The target is the bacterial UPF0235 protein COU90_02235, or possibly one domain of it. The binding site brings together a helix end and its adjoining loop, nearby strands and the C-terminal tail.

Target sequence: MKVTVRVKPNAKHPGVVEHDDKSLDVSVHASPHEGEANKELIELLADYFEVSKSSIEIVGGHASRRKVVEISLWQKR

The binder is a nanobody with this starting sequence: QVQLVESGGGLVQPGGSLRLSCAASGFNFSRAYMTWVRQAPGKGPEWIAVIFGGLVVYRTDSTKGRFTISRDNAKNTLYLQMTSLKPEDTALYYCAKLRPRGKDLELQYRGPGTQVTVSS

Backbone model:
Amino acid sequence: MKVTVRVKPNAKHPGVVEHDDKSLDVSVHASPHEGEANKELIELLADYFEVSKSSIEIVGGHASRRKVVEISLWQKR
Amino acid sequence: QVQLVESGGGLVQPGGSLRLSCAASGFNFSRAYMTWVRQAPGKGPEWIAVIFGGLVVYRTDSTKGRFTISRDNAKNTLYLQMTSLKPEDTALYYCAKLRPRGKDLELQYRGPGTQVTVSS
Repeated sequence: MKVTVRVKPNAKHPGVVEHDDKSLDVSVHASPHEGEANKELIELLADYFEVSKSSIEIVGGHASRRKVVEISLWQKR
Repeated sequence: QVQLVESGGGLVQPGGSLRLSCAASGFNFSRAYMTWVRQAPGKGPEWIAVIFGGLVVYRTDSTKGRFTISRDNAKNTLYLQMTSLKPEDTALYYCAKLRPRGKDLELQYRGPGTQVTVSS
């Protein structure tokens, strides 16, 4: 499953909020430095979806606040 | 005590439409993985779709474009909107709550189901 994510760096209160258009706003504590915000994003999304970090992959917009994230879920029939 | 109770099944002609409802209680519905499963006589269960929040996590190819899973968190209700119904859609339809286990979703609770029969 692919989802559009908007990352809000330097947040006082990290968290995930779903919008009506099915995109996610993710507030991260990390600064906008490359890699740190992406690492925290993966951790927050894994906690939000209750899945392993290996289920979360940024597939587009690695250097952008607007990213496309793939969530690999549903391996049981 | 978790309760899942389906409704909205019945007899319908081919090409018709039905909306199934699943009333849920006894757990945090808004934060749950929910699914519709159908079971036809002599067949194994078929997972139709999975929803988490407003996100559709999985859809089976056989009903894609005809069946839509949705939820209303204010009413603690899961829905399955069914259109363009075919005789092969005849089955017992039940809702279920799933629990994630790593990359897998494990069935935790299910309802008794509602019968859908598509026939002339």

Numbering runs sequentially along each chain, not by an antibody scheme. All structures and outcomes here are computational, predicted by a model rather than measured in an assay. Each round compares a variant with the baseline, the highest-ranked design so far.

What happens when the binder takes Y58V in CDR2 and K103Y in CDR3? The calculation strongly disfavors the pair. Binder Tyr58 rests on target Trp74, while Lys103 touches target Ser55 and Gln75 and shares a backbone hydrogen bond with Trp74. The variant cannot be placed reliably. Disturbed packing along the tail is plausible, but neither mutation can be blamed alone.

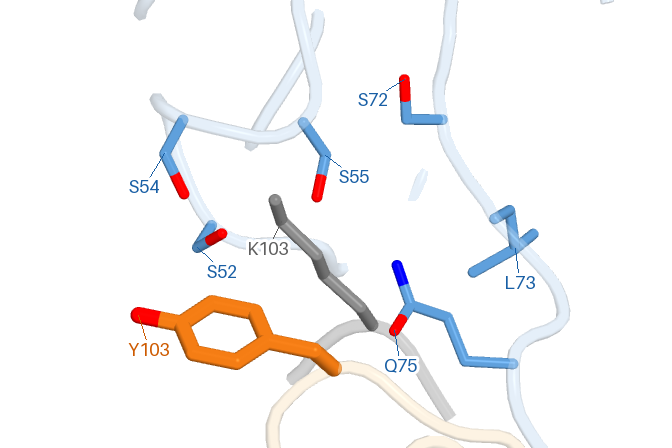
K103Y laid onto the earlier pose, with the old side chain gray, the new one orange and target residues, including Ser55 and Gln75, blue. Only one of the repeated predictions is pictured each time, with dashes for its possible hydrogen bonds; some don't hold up in repeat predictions, and the text doesn't count them.

How does F52M in CDR2 fare? Its predicted effect is negative. Binder Phe52 lies against target Tyr48 and Phe49 at the helix end, and with methionine the binding geometry is uncertain. A flexible chain probably matches these aromatic neighbors less well than a flat ring.

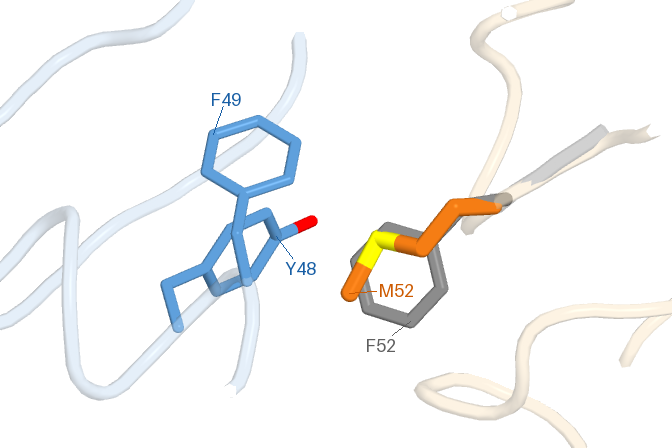
F52M beside target Tyr48 and Phe49.

What does D104I do in CDR3? It is expected to enhance affinity, and it joins the baseline. Binder Asp104 only grazes target Gln75, whereas Ile104 packs against target Lys76. Lysine has a long hydrocarbon stem beneath its charge, which may suit an apolar partner.

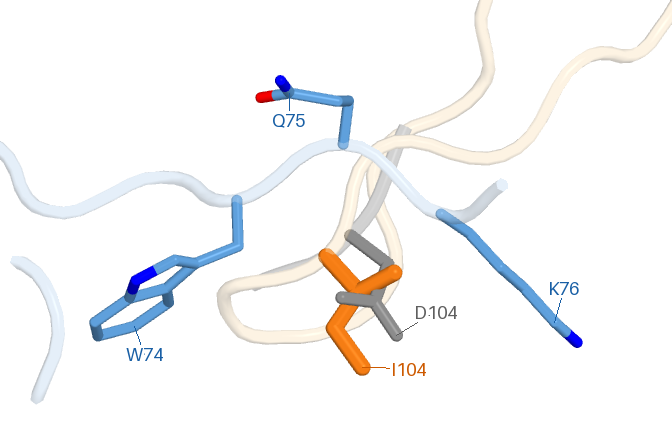
D104I near target Trp74, Gln75 and Lys76.

What follows from Y33D in CDR1? The mutation is expected to reduce affinity sharply. Binder Tyr33 hydrogen-bonds to the backbone of target Phe49 and nestles against Phe49 and Leu73. No dependable complex emerges with aspartate, which is likely too short and too polar for this hydrophobic patch.

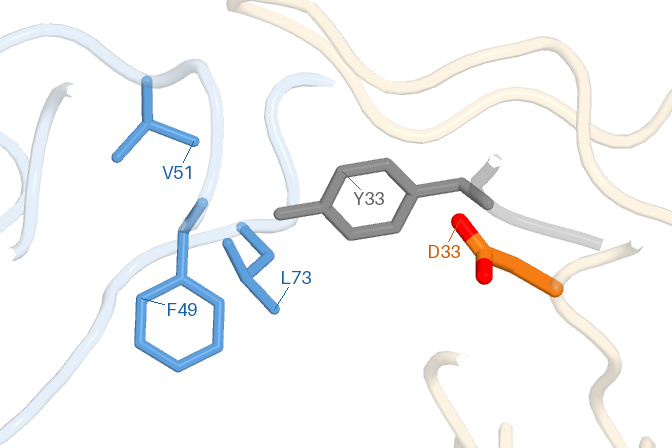
Y33D with target Phe49, Val51 and Leu73.

And R31L, in the same loop? It is strongly disfavored by the calculation. In the baseline, binder Arg31 leans on target Tyr48, hydrogen-bonds to its backbone and forms a salt bridge with target Glu50. Leucine's side chain can make neither polar interaction, which may explain why the variant finds no convincing position.

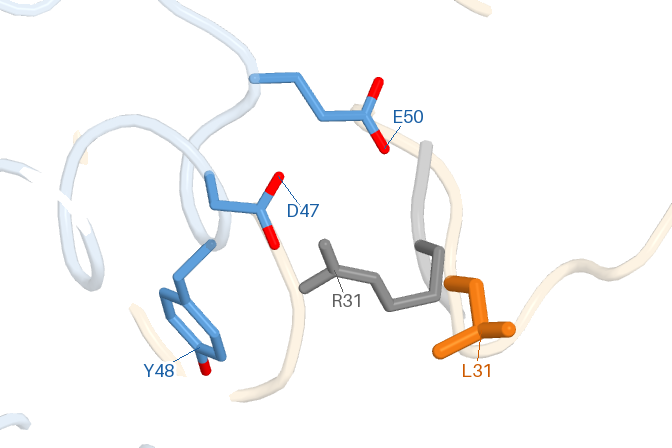
R31L near target Asp47, Tyr48 and Glu50.

How do F52H and K103N behave together? Predicted affinity is essentially unchanged, so the baseline stays. Binder His52 still meets target Tyr48 and Phe49. Asn103 keeps the backbone bond to target Trp74 but gives up lysine's packing against Ser54, Ser55 and Trp74. Elsewhere, binder Val57 gains contact with target Leu73, while binder Arg31 loses its hydrogen bond and salt bridge. Gains and losses may cancel.

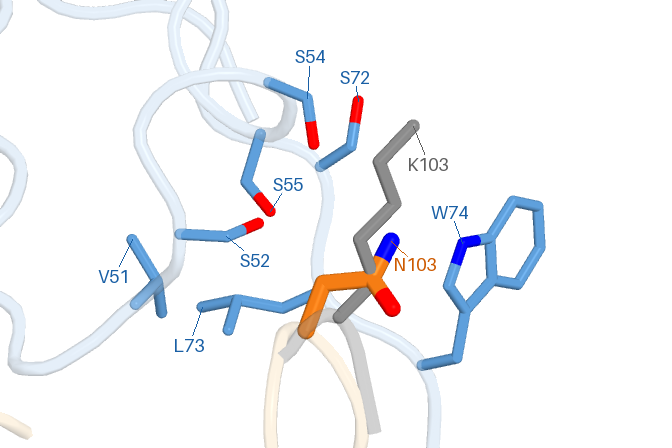
K103N among target Ser54, Ser55 and Trp74.

What about combining F52V with L55M? The predicted effect is strongly negative. Binder Phe52 normally covers target Tyr48 and Phe49, and Leu55 fits among target Met1, Val3, Lys22 and Phe49. Reshaping both may loosen one shared hydrophobic cluster, though the modelled complex is unreliable and the two effects cannot be separated.

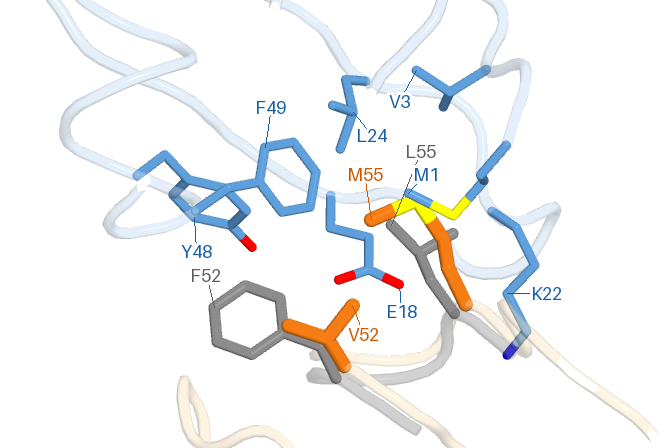
F52V and L55M with target Met1, Val3, Lys22, Tyr48 and Phe49.

Where does L55D rank? The calculation disfavors it heavily. The contacts of binder Leu55 with target Met1, Val3, Lys22 and Phe49 give way to an uncertain arrangement. Burying a carboxylate in such apolar surroundings is probably costly, even with a lysine nearby.

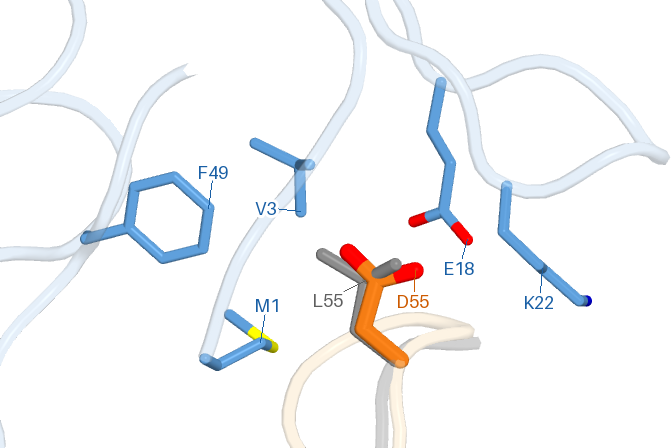
L55D laid onto the earlier pose, near target Met1, Val3, Lys22 and Phe49.

How does CDR2 respond to G53Y? A large reduction in affinity is expected. Binder Gly53 just brushes target Glu18, and the tyrosine variant has no clear placement. A bulky ring may crowd the site, or the loop may need glycine's backbone freedom. Sparse contact does not guarantee spare room.

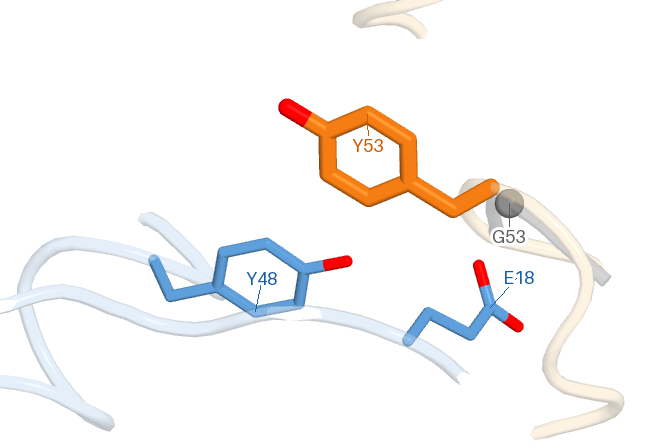
G53Y near target Glu18 and Tyr48.

What comes of G54K together with P100N? The pair is disfavored by the calculation. The backbone of binder Gly54 hydrogen-bonds to target Glu18, and binder Pro100 sits against target Glu50. Replacing glycine and proline could alter both loops, but without a trustworthy structure the cause remains open.

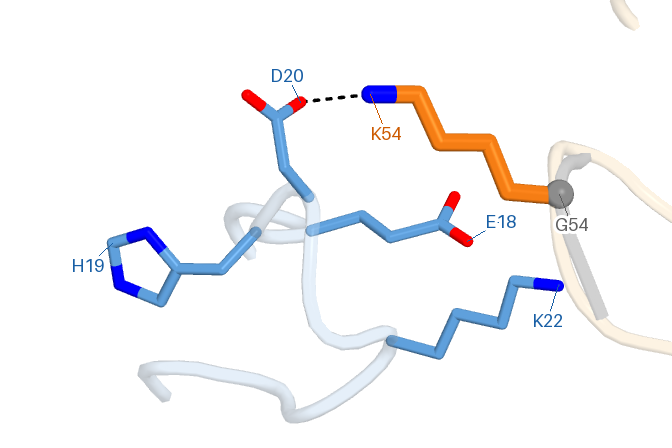
G54K beside target Glu18, His19, Asp20 and Lys22.

What does F52H do by itself? It is expected to reduce affinity. Binder His52 retains contact with target Tyr48 and Phe49 and adds a hydrogen bond to the Tyr48 backbone. Binder Leu55 meanwhile trades target Met1 for packing and a backbone hydrogen bond with target Glu18. The new polar bonds apparently do not repay weaker hydrophobic packing. The result also suggests that K103N offset this mutation's cost in the earlier pair.

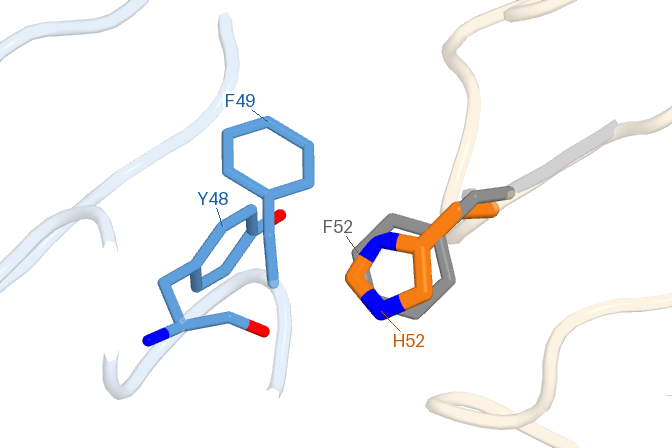
F52H with target Tyr48 and Phe49.

How do V56I and K103S compare with the baseline? Their predicted effect is positive, and both are carried forward. Binder residue 56 only skims target Met1 either way. Ser103 keeps the backbone bond to target Trp74 and replaces lysine's packing with a hydrogen bond to target Ser55, while binder Val57 gains contact with target Leu73. A small hydroxyl seems suited to this serine-rich spot, although the round isolates neither mutation.

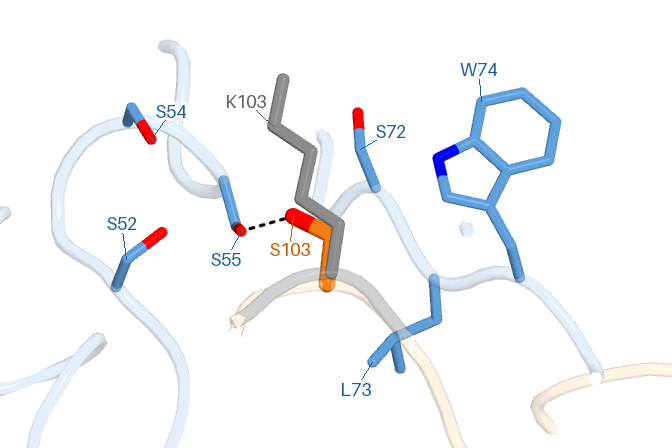
K103S among target Ser54, Ser55, Ser72 and Trp74.

What is the effect of E106S in CDR3? It is expected to reduce affinity greatly. Binder Glu106 lies along target Lys76 and forms a salt bridge with it. Serine lacks both the reach and the charge, a likely reason that the variant cannot be positioned with confidence.

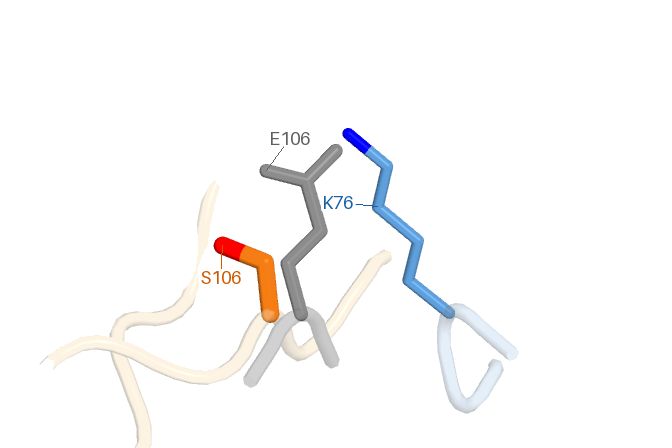
E106S beside target Lys76.

How does S103D turn out? The calculation disfavors it. Binder Asp103 preserves the backbone bond to target Trp74 and adds packing and another hydrogen bond there, but loses serine's bond to target Ser55. That loss, or the cost of stripping water from a charge, may outweigh the added contacts.

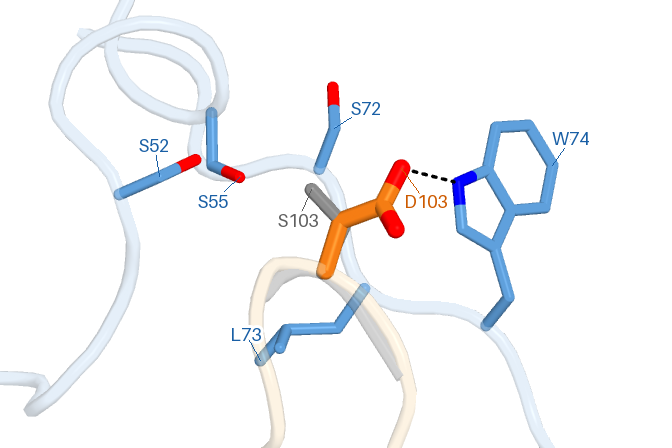
S103D near target Ser55, Ser72 and Trp74.

What happens with P100V? It is favored by the calculation and enters the baseline. Binder Val100 contacts target Glu50 as proline did, and binder Arg31 loses its salt bridge to Glu50. These contacts do not explain the gain, though releasing proline's backbone constraint might help CDR3 settle.

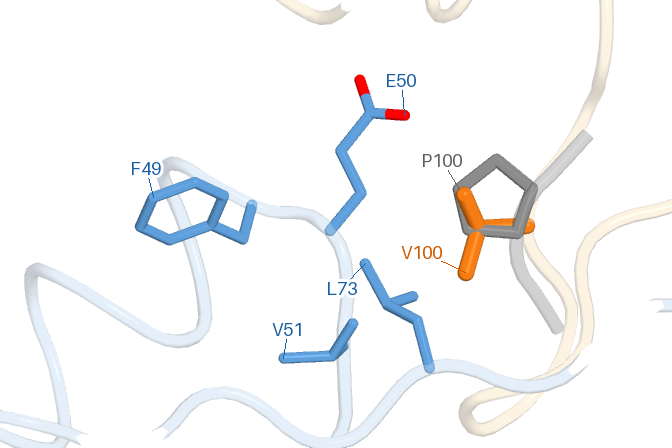
P100V with target Phe49, Glu50, Val51 and Leu73.

What results from pairing Y33F with S103I? The predicted effect is negative and large. In this baseline, binder Tyr33 hydrogen-bonds to the backbone of target Phe49, and Ser103 to target Ser55 and the backbones of Ser72 and Trp74. Each mutation removes a hydroxyl, and no credible complex remains. Lost hydrogen bonds at either position could be responsible.

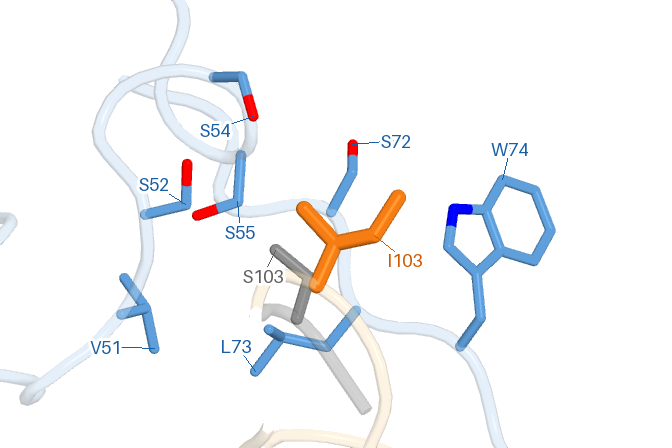
S103I among target Ser55, Ser72 and Trp74.

Where does F52L fall? The calculation strongly disfavors it. The packing of binder Phe52 against target Tyr48 and Phe49 has no reliable counterpart in the variant. As methionine and histidine also fall short on their own, this position seems to need a side chain that is both aromatic and apolar.

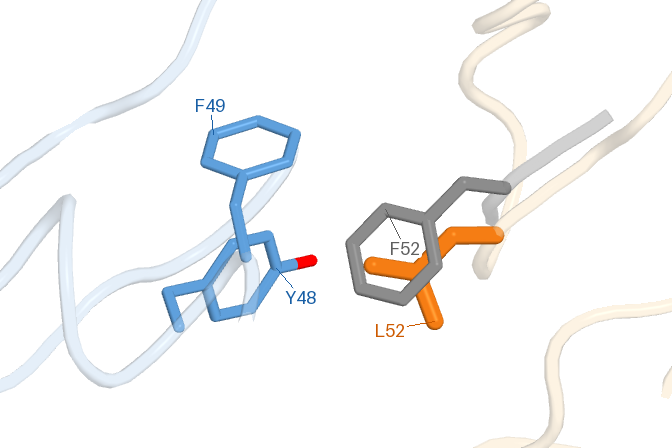
F52L beside target Tyr48 and Phe49.

The best design in the series carries V56I, P100V, K103S and D104I. It ranks far above the start, and its predicted interface is moderately confident.

Final sequence: QVQLVESGGGLVQPGGSLRLSCAASGFNFSRAYMTWVRQAPGKGPEWIAVIFGGLIVYRTDSTKGRFTISRDNAKNTLYLQMTSLKPEDTALYYCAKLRVRGSILELQYRGPGTQVTVSS

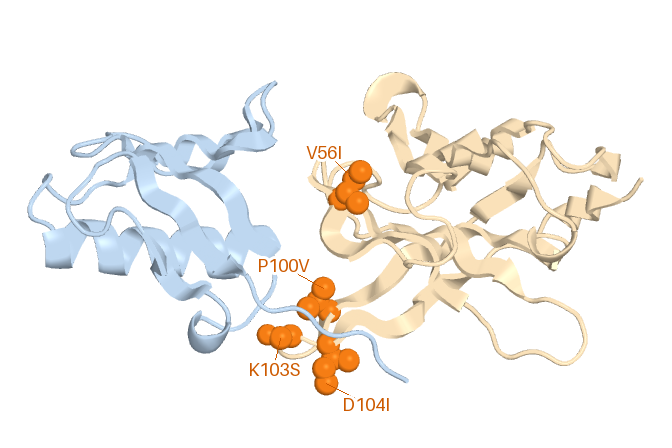
The final complex, with the target pale blue, the binder pale orange and side chains that differ from the start as orange spheres.

Against this target, the predictions favor a hydrophobic core edged with hydrogen bonds. Around target Tyr48 and Phe49, they prefer phenylalanine at binder position 52 and an apolar leucine at 55, with Arg31 and Tyr33 bonding to the target backbone. The salt bridge from Arg31 appears dispensable. Binder positions 53 and 54, near target Glu18, are best left as glycine, with more direct evidence for 53.

Along the target's tail, the favored CDR3 makes backbone hydrogen bonds through Ser103 and Leu105. It offers a small, neutral hydroxyl at 103 toward target Ser55, and both an apolar Ile104 and an acidic Glu106 toward target Lys76. Valine is preferred to proline at binder position 100. The predictions argue against aspartate at binder positions 33, 55 or 103, leucine at 31, bulk at 53, and giving up the phenyl ring at 52 or the charge at 106.